The target is a helix-turn-helix domain-containing protein from Blautia.

Target sequence: MEYNKTELKKYNYLIGQKIKVIRDLKGFKQDYVSEKLGISSGHYSNIENGHKTCTLYILIKLCQILDTTPNEILSDCVPLDHDEKETFIIEMQRSLKADEKEFLVAFQMILNKYLEDKR

Starting antibody Fv: VH: QVQLVQSGAEVKKPGSSVKVSCKASGYTFTSYQISWVRQAPGQGLEYLGIINPEDGHPNYNEKFKGRVTITADKSTSTAYMELSSLRSEDTAVYYCARSNFGFRHDGSVADVWGQGTMVTVSS VL: DVVMTQSPLSLPVTLGQPASISCRSSQSLRTLFSSPLLYWFQQRPGQSPRRLIYEVSNRASGVPDRFSGSGSGTDFTLKISRVEAEDVGVYYCMQVHKRVFTFGQGTKLEIK

Computed backbone of the complex, before any changes:
């Protein structure tokens, strides 16, 4: 399946800017986060500025390091009310590849906590 | 049990510096950021800056940048705020407060405050 | 730069009557999946600030249920359903943006 390259660039930018805002809120330097992730500072910097895609693995680790949720990081990618959030989560789960299933448990635990807090 | 205990009141001359301490107990010091807020007599609350003790990354109110330095010592669980080139308008009560902005720690932003430290600047 | 504006700045209230304090931000505090970082504090004479409400509407531990918070976007409200003598003090709203705390001017609540 080929991605829409214009949409991919848009999402990479929005996700990267959100990660930067959350990291700034937590008071962490980029080097601190890149070390915790096990990637180079340059790779991490490129994720924040939208030049590299944040993979699902990195997204999961970032949620743990930054004590945040995937919904917070992705919030600018989808215009959502509460029902749209639930639909988005379900559709995201359906789009995950089989080789990404091992991360579903941690991802779903984070999402379930987020949804319980919004009730 | 969770406490922030600040150093005692200080009287200073204009042009000098003051360093206020904020000792944390009853929780994991590196899990919370420490912010500094002041209140001039009869006035409202004013933010000075914040630090994450985990990697020592501070942020300062631009109004005070260049005069304020915030540090943290993990070994003593103590944060410090130093204000230099003191003026009479710096006379205020200085507070520290802790915050955790994590999703799993919601409800922990500025949830515990120190008792305040009066700093009087007079000629 | 976010500016937080409270009204009224002085609030005389008869014991047992309701009180309402407004807080308006100069910029929207919109969030899609989490509550805005908007807080209410009470400062009794001679004391440190005490947090009453966190993230718009959640009461902090030990805060009586006569205190409630609400709002969205730029407009937020603290309500006291029945004012008691112990409620005398100054009330501040506060917003957090990029680790900067921005306080409203404060509302002095007094018993008339």
């Amino acid at each position: 399946m080929e991605y829409n390259k214009t949409e991919l660039k848009k999402y990479n930018y929005l996700i990267g800017q959100k990660i930067k805002v959350i990291r700034d809120l937590k008071g962490f330097k980029q080097d601190y986060v890149s070390e915790k992730l096990g990637i180079s500072s340059g790779h991490y910097s490129n994720i924040e500025n939208g030049h590299k895609t944040c993979t699902l693995y990195i997204l999961i680790k970032l949620c743990q390091i930054l004590d945040t949720t995937p919904n917070e990081i992705l919030s600018d990618c989808v215009p959502l009310d509460h029902d749209e959030k639930e639909t988005f989560i379900i559709e995201m789960q359906r789009s995950l590849k089989a080789d990404e299933k091992e991360f579903l448990v941690a991802f779903q635990m984070i999402l379930n906590k987020y949804l319980e807090d919004k009730r | 049990q969770v406490q922030l205990v600040q150093s005692g009141a200080e009287v200073k001359k204009p042009g000098s510096s003051v360093k206020v301490s904020c000792k944390a107990s009853g929780y994991t010091f590196t899990s919370y950021q420490i912010s500094w807020v002041r209140q001039a007599p009869g006035q409202g609350l004013e933010y000075l800056g914040i630090i994450n003790p985990e990697d020592g990354h501070p942020n300062y109110n631009e109004k005070f940048k260049g005069r304020v330095t915030i540090t943290a010592d993990k070994s003593t669980s103590t944060a410090y705020m130093e204000l230099s080139s003191l003026r009479s308008e710096d006379t205020a009560v200085y507070y520290c407060a802790r915050s955790n902005f994590g999703f799993r720690h919601d409800g922990s932003v500025a949830d515990v405050w120190g008792q305040g430290t009066m700093v009087t600047v007079s000629s | 730069d976010v500016v937080m504006t409270q009204s009224p700045l002085s609030l005389p209230v008869t014991l047992g009557q309701p009180a309402s304090i407004s807080c308006r931000s100069s910029q929207s505090l919109r969030t899609l999946f989490s509550s805005p970082l908007l807080y209410w504090f009470q400062q009794r004479p001679g004391q440190s600030p005490r947090r009453l409400i966190y993230e718009v509407s959640n009461r902090a531990s030990g805060v009586p249920d006569r205190f409630s918070g609400s709002g969205s976007g730029t407009d937020f409200t603290l309500k006291i359903s029945r004012v008691e003598a112990e409620d005398v003090g100054v009330y501040y709203c506060m917003q957090v943006h990029k680790r900067v705390f921005t306080f409203g001017q404060g509302t002095k609540l007094e018993i008339k």

All structures and binding changes described here are computed by a model, and none is measured.

The first design makes the swap L:p.Ser34Trp, and predicted affinity decreases. (H: and L: mark the heavy and light chains, each numbered sequentially; unprefixed residues are the target's.) L:Ser34, in CDR-L1, has no stable target contact, and with tryptophan the model cannot place the antibody reliably. Bulk may be the problem, since no lost serine contact explains the result.

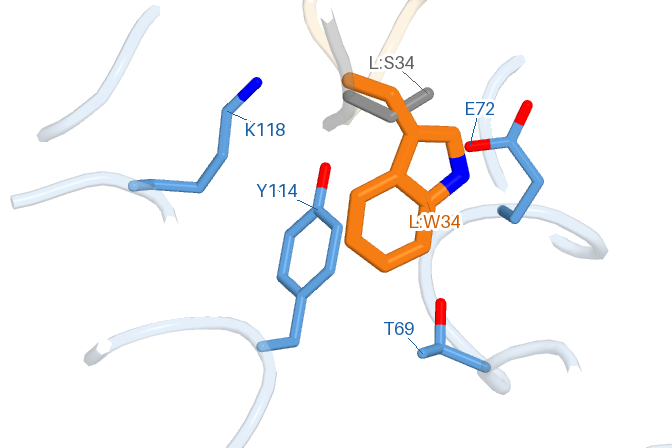
L:p.Ser34Trp is overlaid on the earlier pose, with the old side chain gray, the new one orange, and target Thr69, Glu72, Tyr114 and Lys118 blue. Here and below, any dashes link polar atoms that lie close in one sampled model; only those that persist from model to model count as bonds in the text.

With H:p.Asp55Glu + H:p.His105Arg + H:p.Val109Pro, predicted binding is essentially unchanged. In CDR-H2, the longer H:Glu55 still rests against Phe28 and Tyr32 but loses aspartate's hydrogen bond to the Lys29 backbone. In CDR-H3, H:His105 only grazes Asp67, and neither new residue holds a contact. The Lys29 bond seems dispensable, but these swaps are not kept.

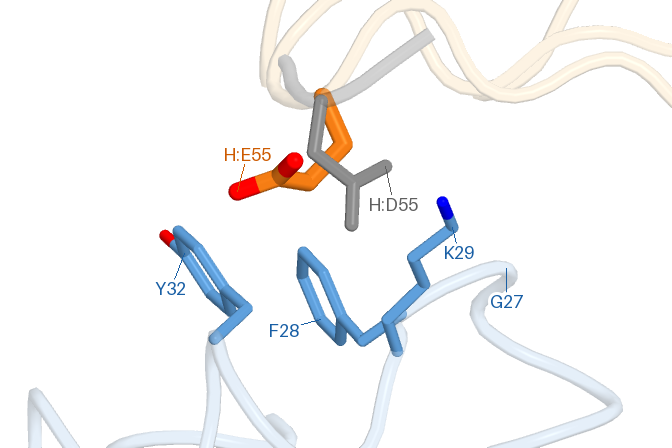
H:p.Asp55Glu is shown beside target Phe28, Lys29 and Tyr32.

H:p.Asn52Tyr + H:p.Phe101Pro + H:p.His105Tyr gives a poorer predicted binder. H:Asn52 in CDR-H2 lies against the loop residues Gly27 and Phe28, H:Phe101 in CDR-H3 covers Leu25, and both hydrogen-bond to Lys26. The new pose is uncertain. Tyrosine may crowd the target loop, while proline lacks an amide hydrogen and could reshape CDR-H3.

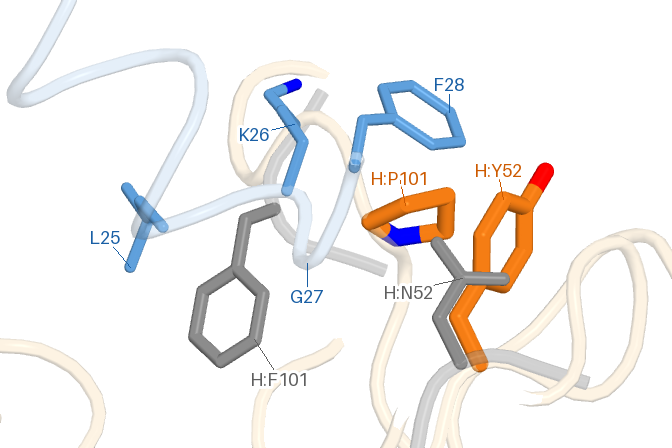
H:p.Asn52Tyr + H:p.Phe101Pro is overlaid near target Leu25 through Phe28.

Predicted binding is reduced by H:p.Glu54Arg + H:p.Gly102Gln + L:p.Phe33Val. H:Glu54 in CDR-H2 touches Phe28 and hydrogen-bonds to Tyr32, whereas H:Gly102 only brushes Lys26 and Asp67, and L:Phe33 skims Glu72. No dependable pose emerges afterward. Reversing the glutamate's charge could disrupt the Tyr32 bond, though any of the swaps may contribute.

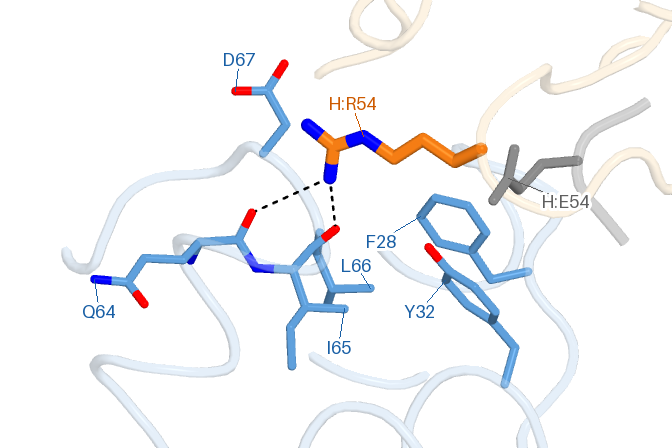
H:p.Glu54Arg appears with target Phe28, Tyr32 and Gln64 through Asp67.

For H:p.Glu54Met + H:p.Gly102Leu, predicted affinity decreases. The new contacts are unresolved, but methionine is a poor substitute for a carboxylate accepting a hydrogen bond from Tyr32. Leucine also adds bulk near Lys26 and Asp67, where CDR-H3 may need glycine's small size or flexibility.

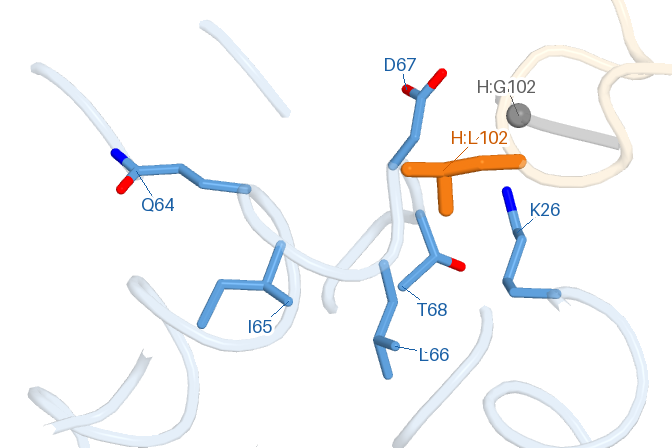
H:p.Gly102Leu is overlaid near target Lys26 and Gln64 through Thr68.

The design H:p.Asn52Phe + H:p.Phe103Gly + L:p.Phe33Thr is a poorer predicted binder, and its placement is unclear. Phenylalanine cannot reproduce the side-chain hydrogen bond from H:Asn52 to Lys26, and glycine removes the CDR-H3 ring that lies on Thr68 and Thr69. Either loss plausibly outweighs the faint contact between L:Phe33 and Glu72.

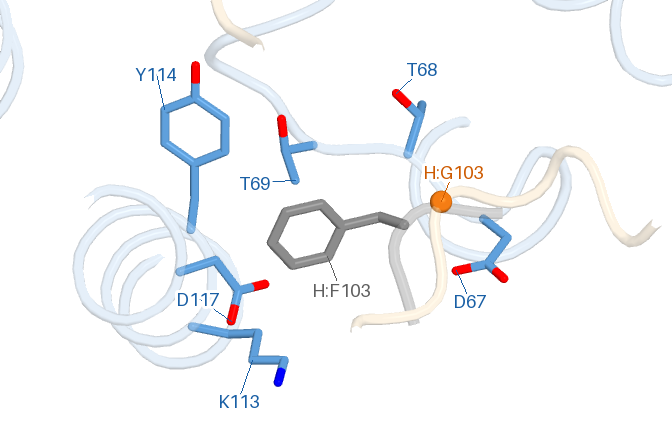
H:p.Phe103Gly is overlaid near target Asp67, Thr68 and Thr69.

Combining H:p.Asn52Phe + H:p.Phe101Ile + L:p.Leu32Tyr reduces predicted binding. The asparagine's amide is again missing, and a branched side chain replaces the flat ring over Leu25. L:Leu32 in CDR-L1 has no lasting contact to lose here. Without a trustworthy pose, the heavy-chain swaps are only the likelier suspects.

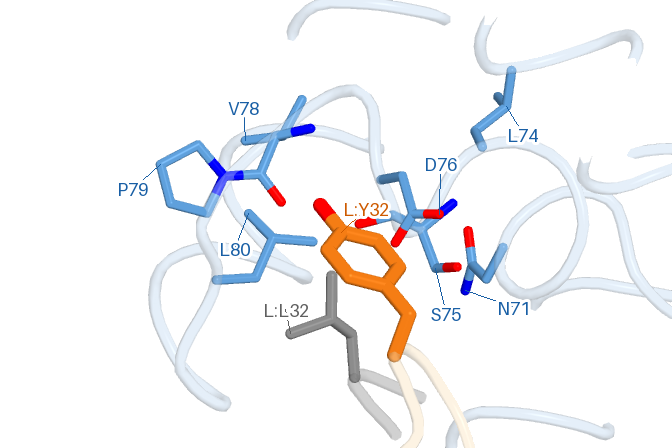
L:p.Leu32Tyr is overlaid near target Asn71, Leu74, Ser75 and Leu80.

With H:p.Asp55Trp + H:p.His57Ser + H:p.His105Lys, predicted affinity decreases. H:His57 in CDR-H2 spans Gly27, Phe28 and Lys29, a surface that serine is probably too small to cover. Tryptophan may also be too large for the place of H:Asp55, but the model settles on no arrangement that could confirm this.

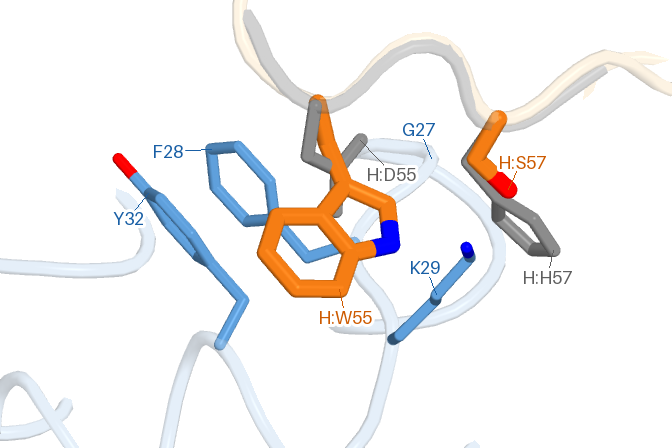
H:p.Asp55Trp + H:p.His57Ser is overlaid near target Gly27 through Lys29 and Tyr32.

H:p.Phe103Leu + L:p.Phe33Tyr + L:p.Arg99Val yields a poorer predicted binder with an uncertain pose. The long L:Arg99 in CDR-L3 reaches Leu25 and Gly27, where valine may fall short. Leucine likewise offers Thr68 and Thr69 less flat surface than phenylalanine, while the effect of the added hydroxyl near Glu72 is unknown.

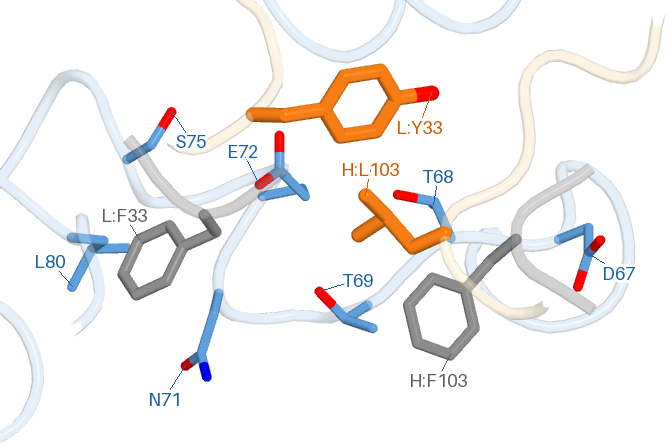
H:p.Phe103Leu + L:p.Phe33Tyr is shown with target Asp67, Thr68, Thr69 and Glu72.

On its own, H:p.Phe101Glu reduces predicted binding. It puts a charge where a hydrophobic ring covers Leu25, and the antibody no longer docks convincingly. A likely reason is the cost of stripping water from a carboxylate beside a nonpolar side chain. The starting Fv remains the best design so far.

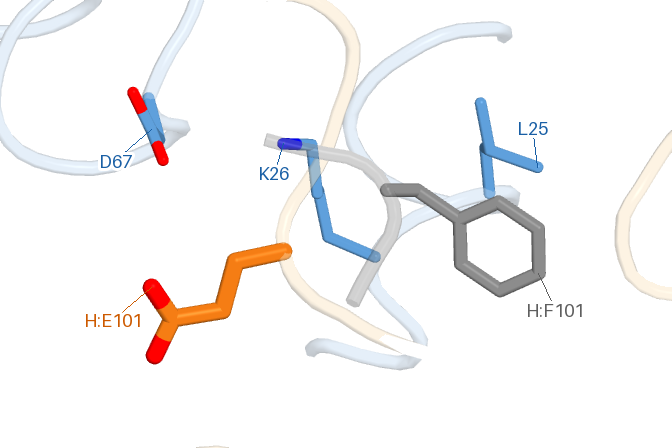
H:p.Phe101Glu is overlaid near target Leu25, Lys26 and Asp67.

With H:p.Phe103Tyr + H:p.Asp106Arg, predicted affinity increases. H:Tyr103 preserves the ring contacts with Thr68 and Thr69, its hydroxyl reaches Gln93, and its backbone hydrogen-bonds to that of Asp67, although H:Phe101 loses its bond to Lys26. Neither H:Asp106 nor H:Arg106, also in CDR-H3, holds a contact. The new bonds point to tyrosine, but the charge reversal may help too. Both swaps are carried forward.

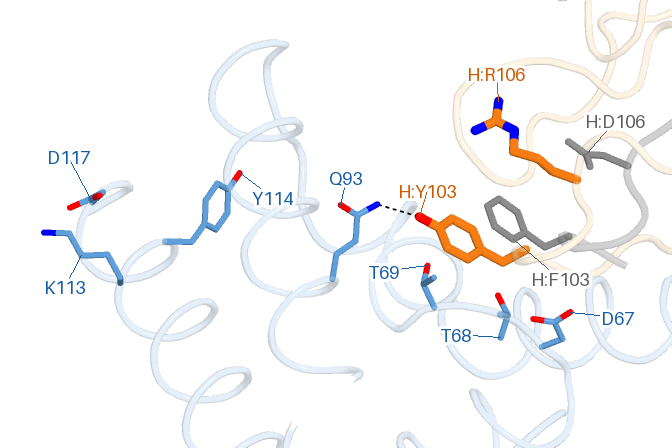
H:p.Phe103Tyr + H:p.Asp106Arg appears with target Asp67, Thr68, Thr69 and Gln93.

Adding H:p.His57Trp improves predicted binding. Histidine at this stage touches only Gly27 and Lys29, whereas the broader indole also covers Phe28, probably fitting the loop more fully. Elsewhere, L:Leu32 gains a backbone hydrogen bond to Lys18 and contact with Val21, and L:Phe33 meets Ile22. This becomes the best design so far.

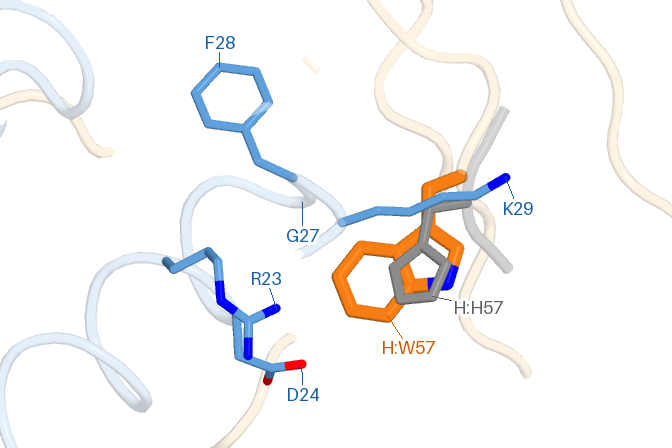
H:p.His57Trp is shown beside target Gly27, Phe28 and Lys29.

Predicted affinity decreases with H:p.Arg104Gly. This CDR-H3 arginine holds Asp67 through a salt bridge, close packing and a backbone hydrogen bond, and glycine keeps none of them. The loss of even the backbone bond suggests that the loop also loosens. The arginine stays.

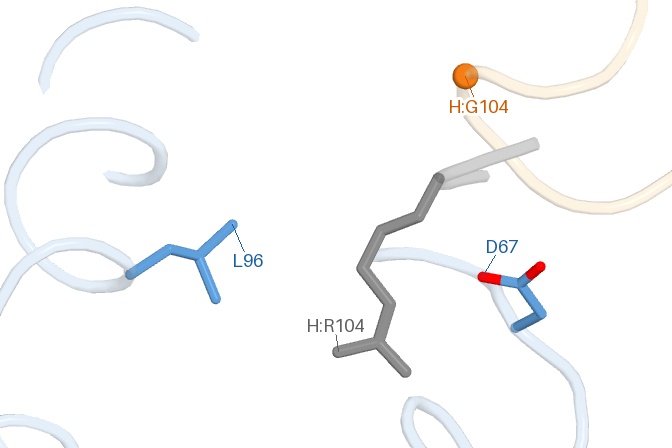
H:p.Arg104Gly is shown with target Asp67 and Leu96.

H:p.Asp55Leu + H:p.Arg106His + L:p.Leu37Ile is a much poorer predicted binder. In the best design so far, H:Asp55 bonds to Lys29, H:Arg106 now forms a salt bridge with Glu72, and L:Leu37 in CDR-L1 touches Leu25. The swaps remove a hydrogen-bond acceptor, largely neutralize a charge and reshape a hydrophobic contact. The resulting pose is unreliable, and no single cause can be assigned.

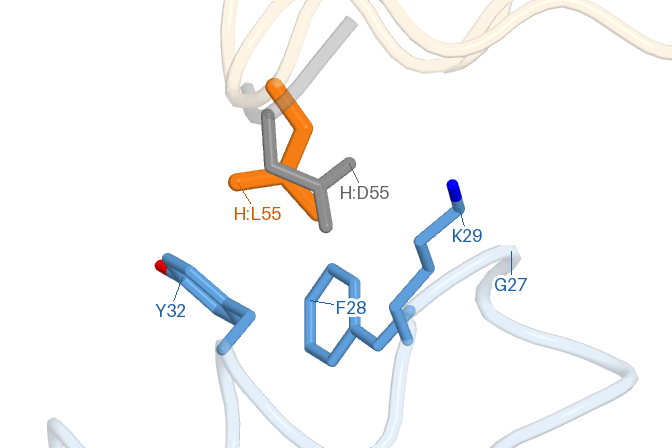
H:p.Asp55Leu appears beside target Phe28, Lys29 and Tyr32.

For H:p.Asn52Gln + H:p.Trp57Tyr + H:p.Gly102Lys, predicted binding is greatly reduced. With no clear pose, the reasons are conjectural. Glutamine may carry its amide past the Lys26 backbone, tyrosine offers the Gly27 loop a smaller ring, and lysine may not fit where glycine sits, despite the nearby charge of Asp67.

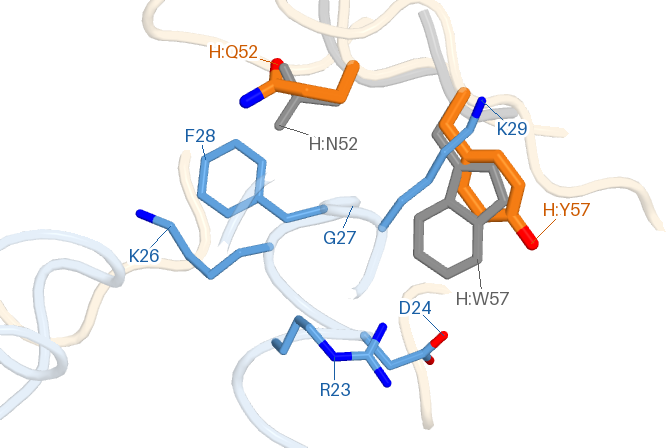
H:p.Asn52Gln + H:p.Trp57Tyr is overlaid near target Lys26 through Lys29.

After H:p.Asn52Glu + H:p.Arg106Gly + L:p.Leu32Asp, predicted affinity decreases sharply, and the complex is poorly defined. Charged glutamate cannot donate a hydrogen bond to the Lys26 backbone, glycine cannot pair with Glu72, and aspartate is ill suited to leucine's place on Val21. The added negative charge may also repel nearby target acids. None of these swaps is kept.

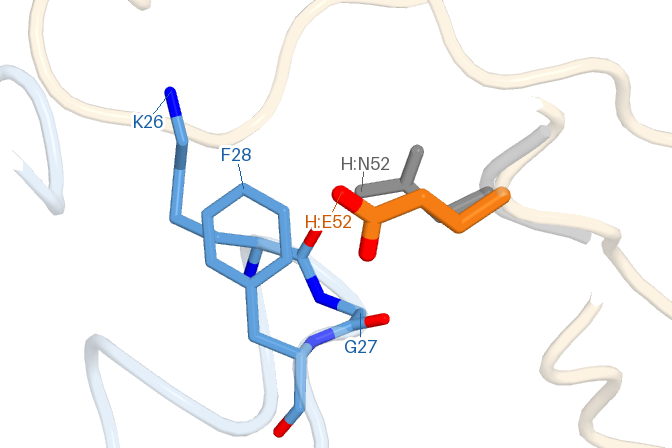
H:p.Asn52Glu is overlaid near target Lys26, Gly27 and Phe28.

H:p.Asp55Val + L:p.Arg30Gln + L:p.Ser34Gly makes a better predicted binder, and all three swaps are kept. H:Val55 gives up Phe28 and the Lys29 bond but stays against Tyr32, whose ring suits a compact nonpolar neighbor. In CDR-L1, L:Gln30 now grazes Val21 and Leu25, and L:Gly34 grazes Glu72. L:Leu32 shifts from Lys18 and Val21 to Leu25 and Glu72, H:Tyr103 adds backbone bonding to Asp67, and H:Arg106 loses its salt bridge. Glycine may let CDR-L1 resettle, but these mixed changes do not single out a cause.

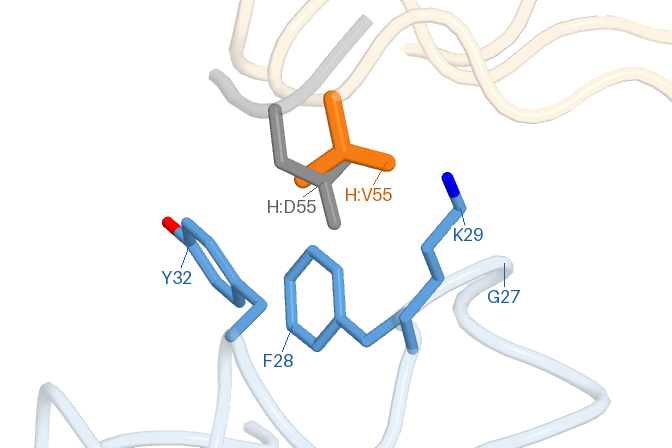
H:p.Asp55Val is shown beside target Phe28, Lys29 and Tyr32.

This last design is the best overall, with a confidently modelled interface and far higher predicted affinity than the start. It carries H:p.Asp55Val + H:p.His57Trp + H:p.Phe103Tyr + H:p.Asp106Arg + L:p.Arg30Gln + L:p.Ser34Gly.

Final sequence: VH: QVQLVQSGAEVKKPGSSVKVSCKASGYTFTSYQISWVRQAPGQGLEYLGIINPEVGWPNYNEKFKGRVTITADKSTSTAYMELSSLRSEDTAVYYCARSNFGYRHRGSVADVWGQGTMVTVSS VL: DVVMTQSPLSLPVTLGQPASISCRSSQSLQTLFGSPLLYWFQQRPGQSPRRLIYEVSNRASGVPDRFSGSGSGTDFTLKISRVEAEDVGVYYCMQVHKRVFTFGQGTKLEIK

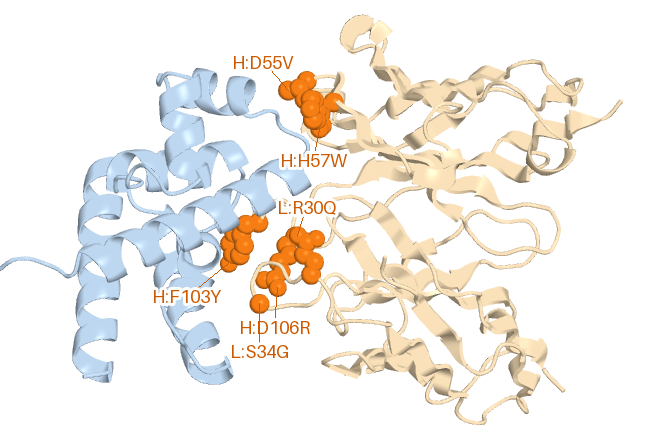
The whole final complex shows the target in pale blue and the antibody in pale orange, with side chains that differ from the start as orange spheres.

The predictions favor a binder that holds two patches of this target. Along Asp24 through Tyr32, they favor polar side chains that bond to exposed backbone: H:Gln33 at Leu25 and Lys26, and the short amide of H:Asn52 at Lys26. Around these sit the broad aromatic H:Trp57 over Gly27 and Lys29, the hydrophobic H:Phe101 on Leu25, and the long L:Arg99 reaching Asp24, Leu25 and Gly27. Tyr32 pairs with the hydrogen-bond acceptor H:Glu54 and the compact H:Val55.

Along Asp67 through Glu72, they favor H:Tyr103, whose ring meets Thr69 and whose hydroxyl reaches Gln93, together with H:Arg104 against Asp67. The hydrophobic L:Leu32 and L:Phe33 flank Glu72, with the small L:Gly34 beside them.

Single swaps argue against an acid in place of H:Phe101, glycine in place of H:Arg104 and a bulky ring in place of L:Ser34. Replacing H:Asn52, H:Glu54 or H:Gly102 always accompanies reduced predicted binding, but only in combination with other swaps, so the case for preserving them is less direct.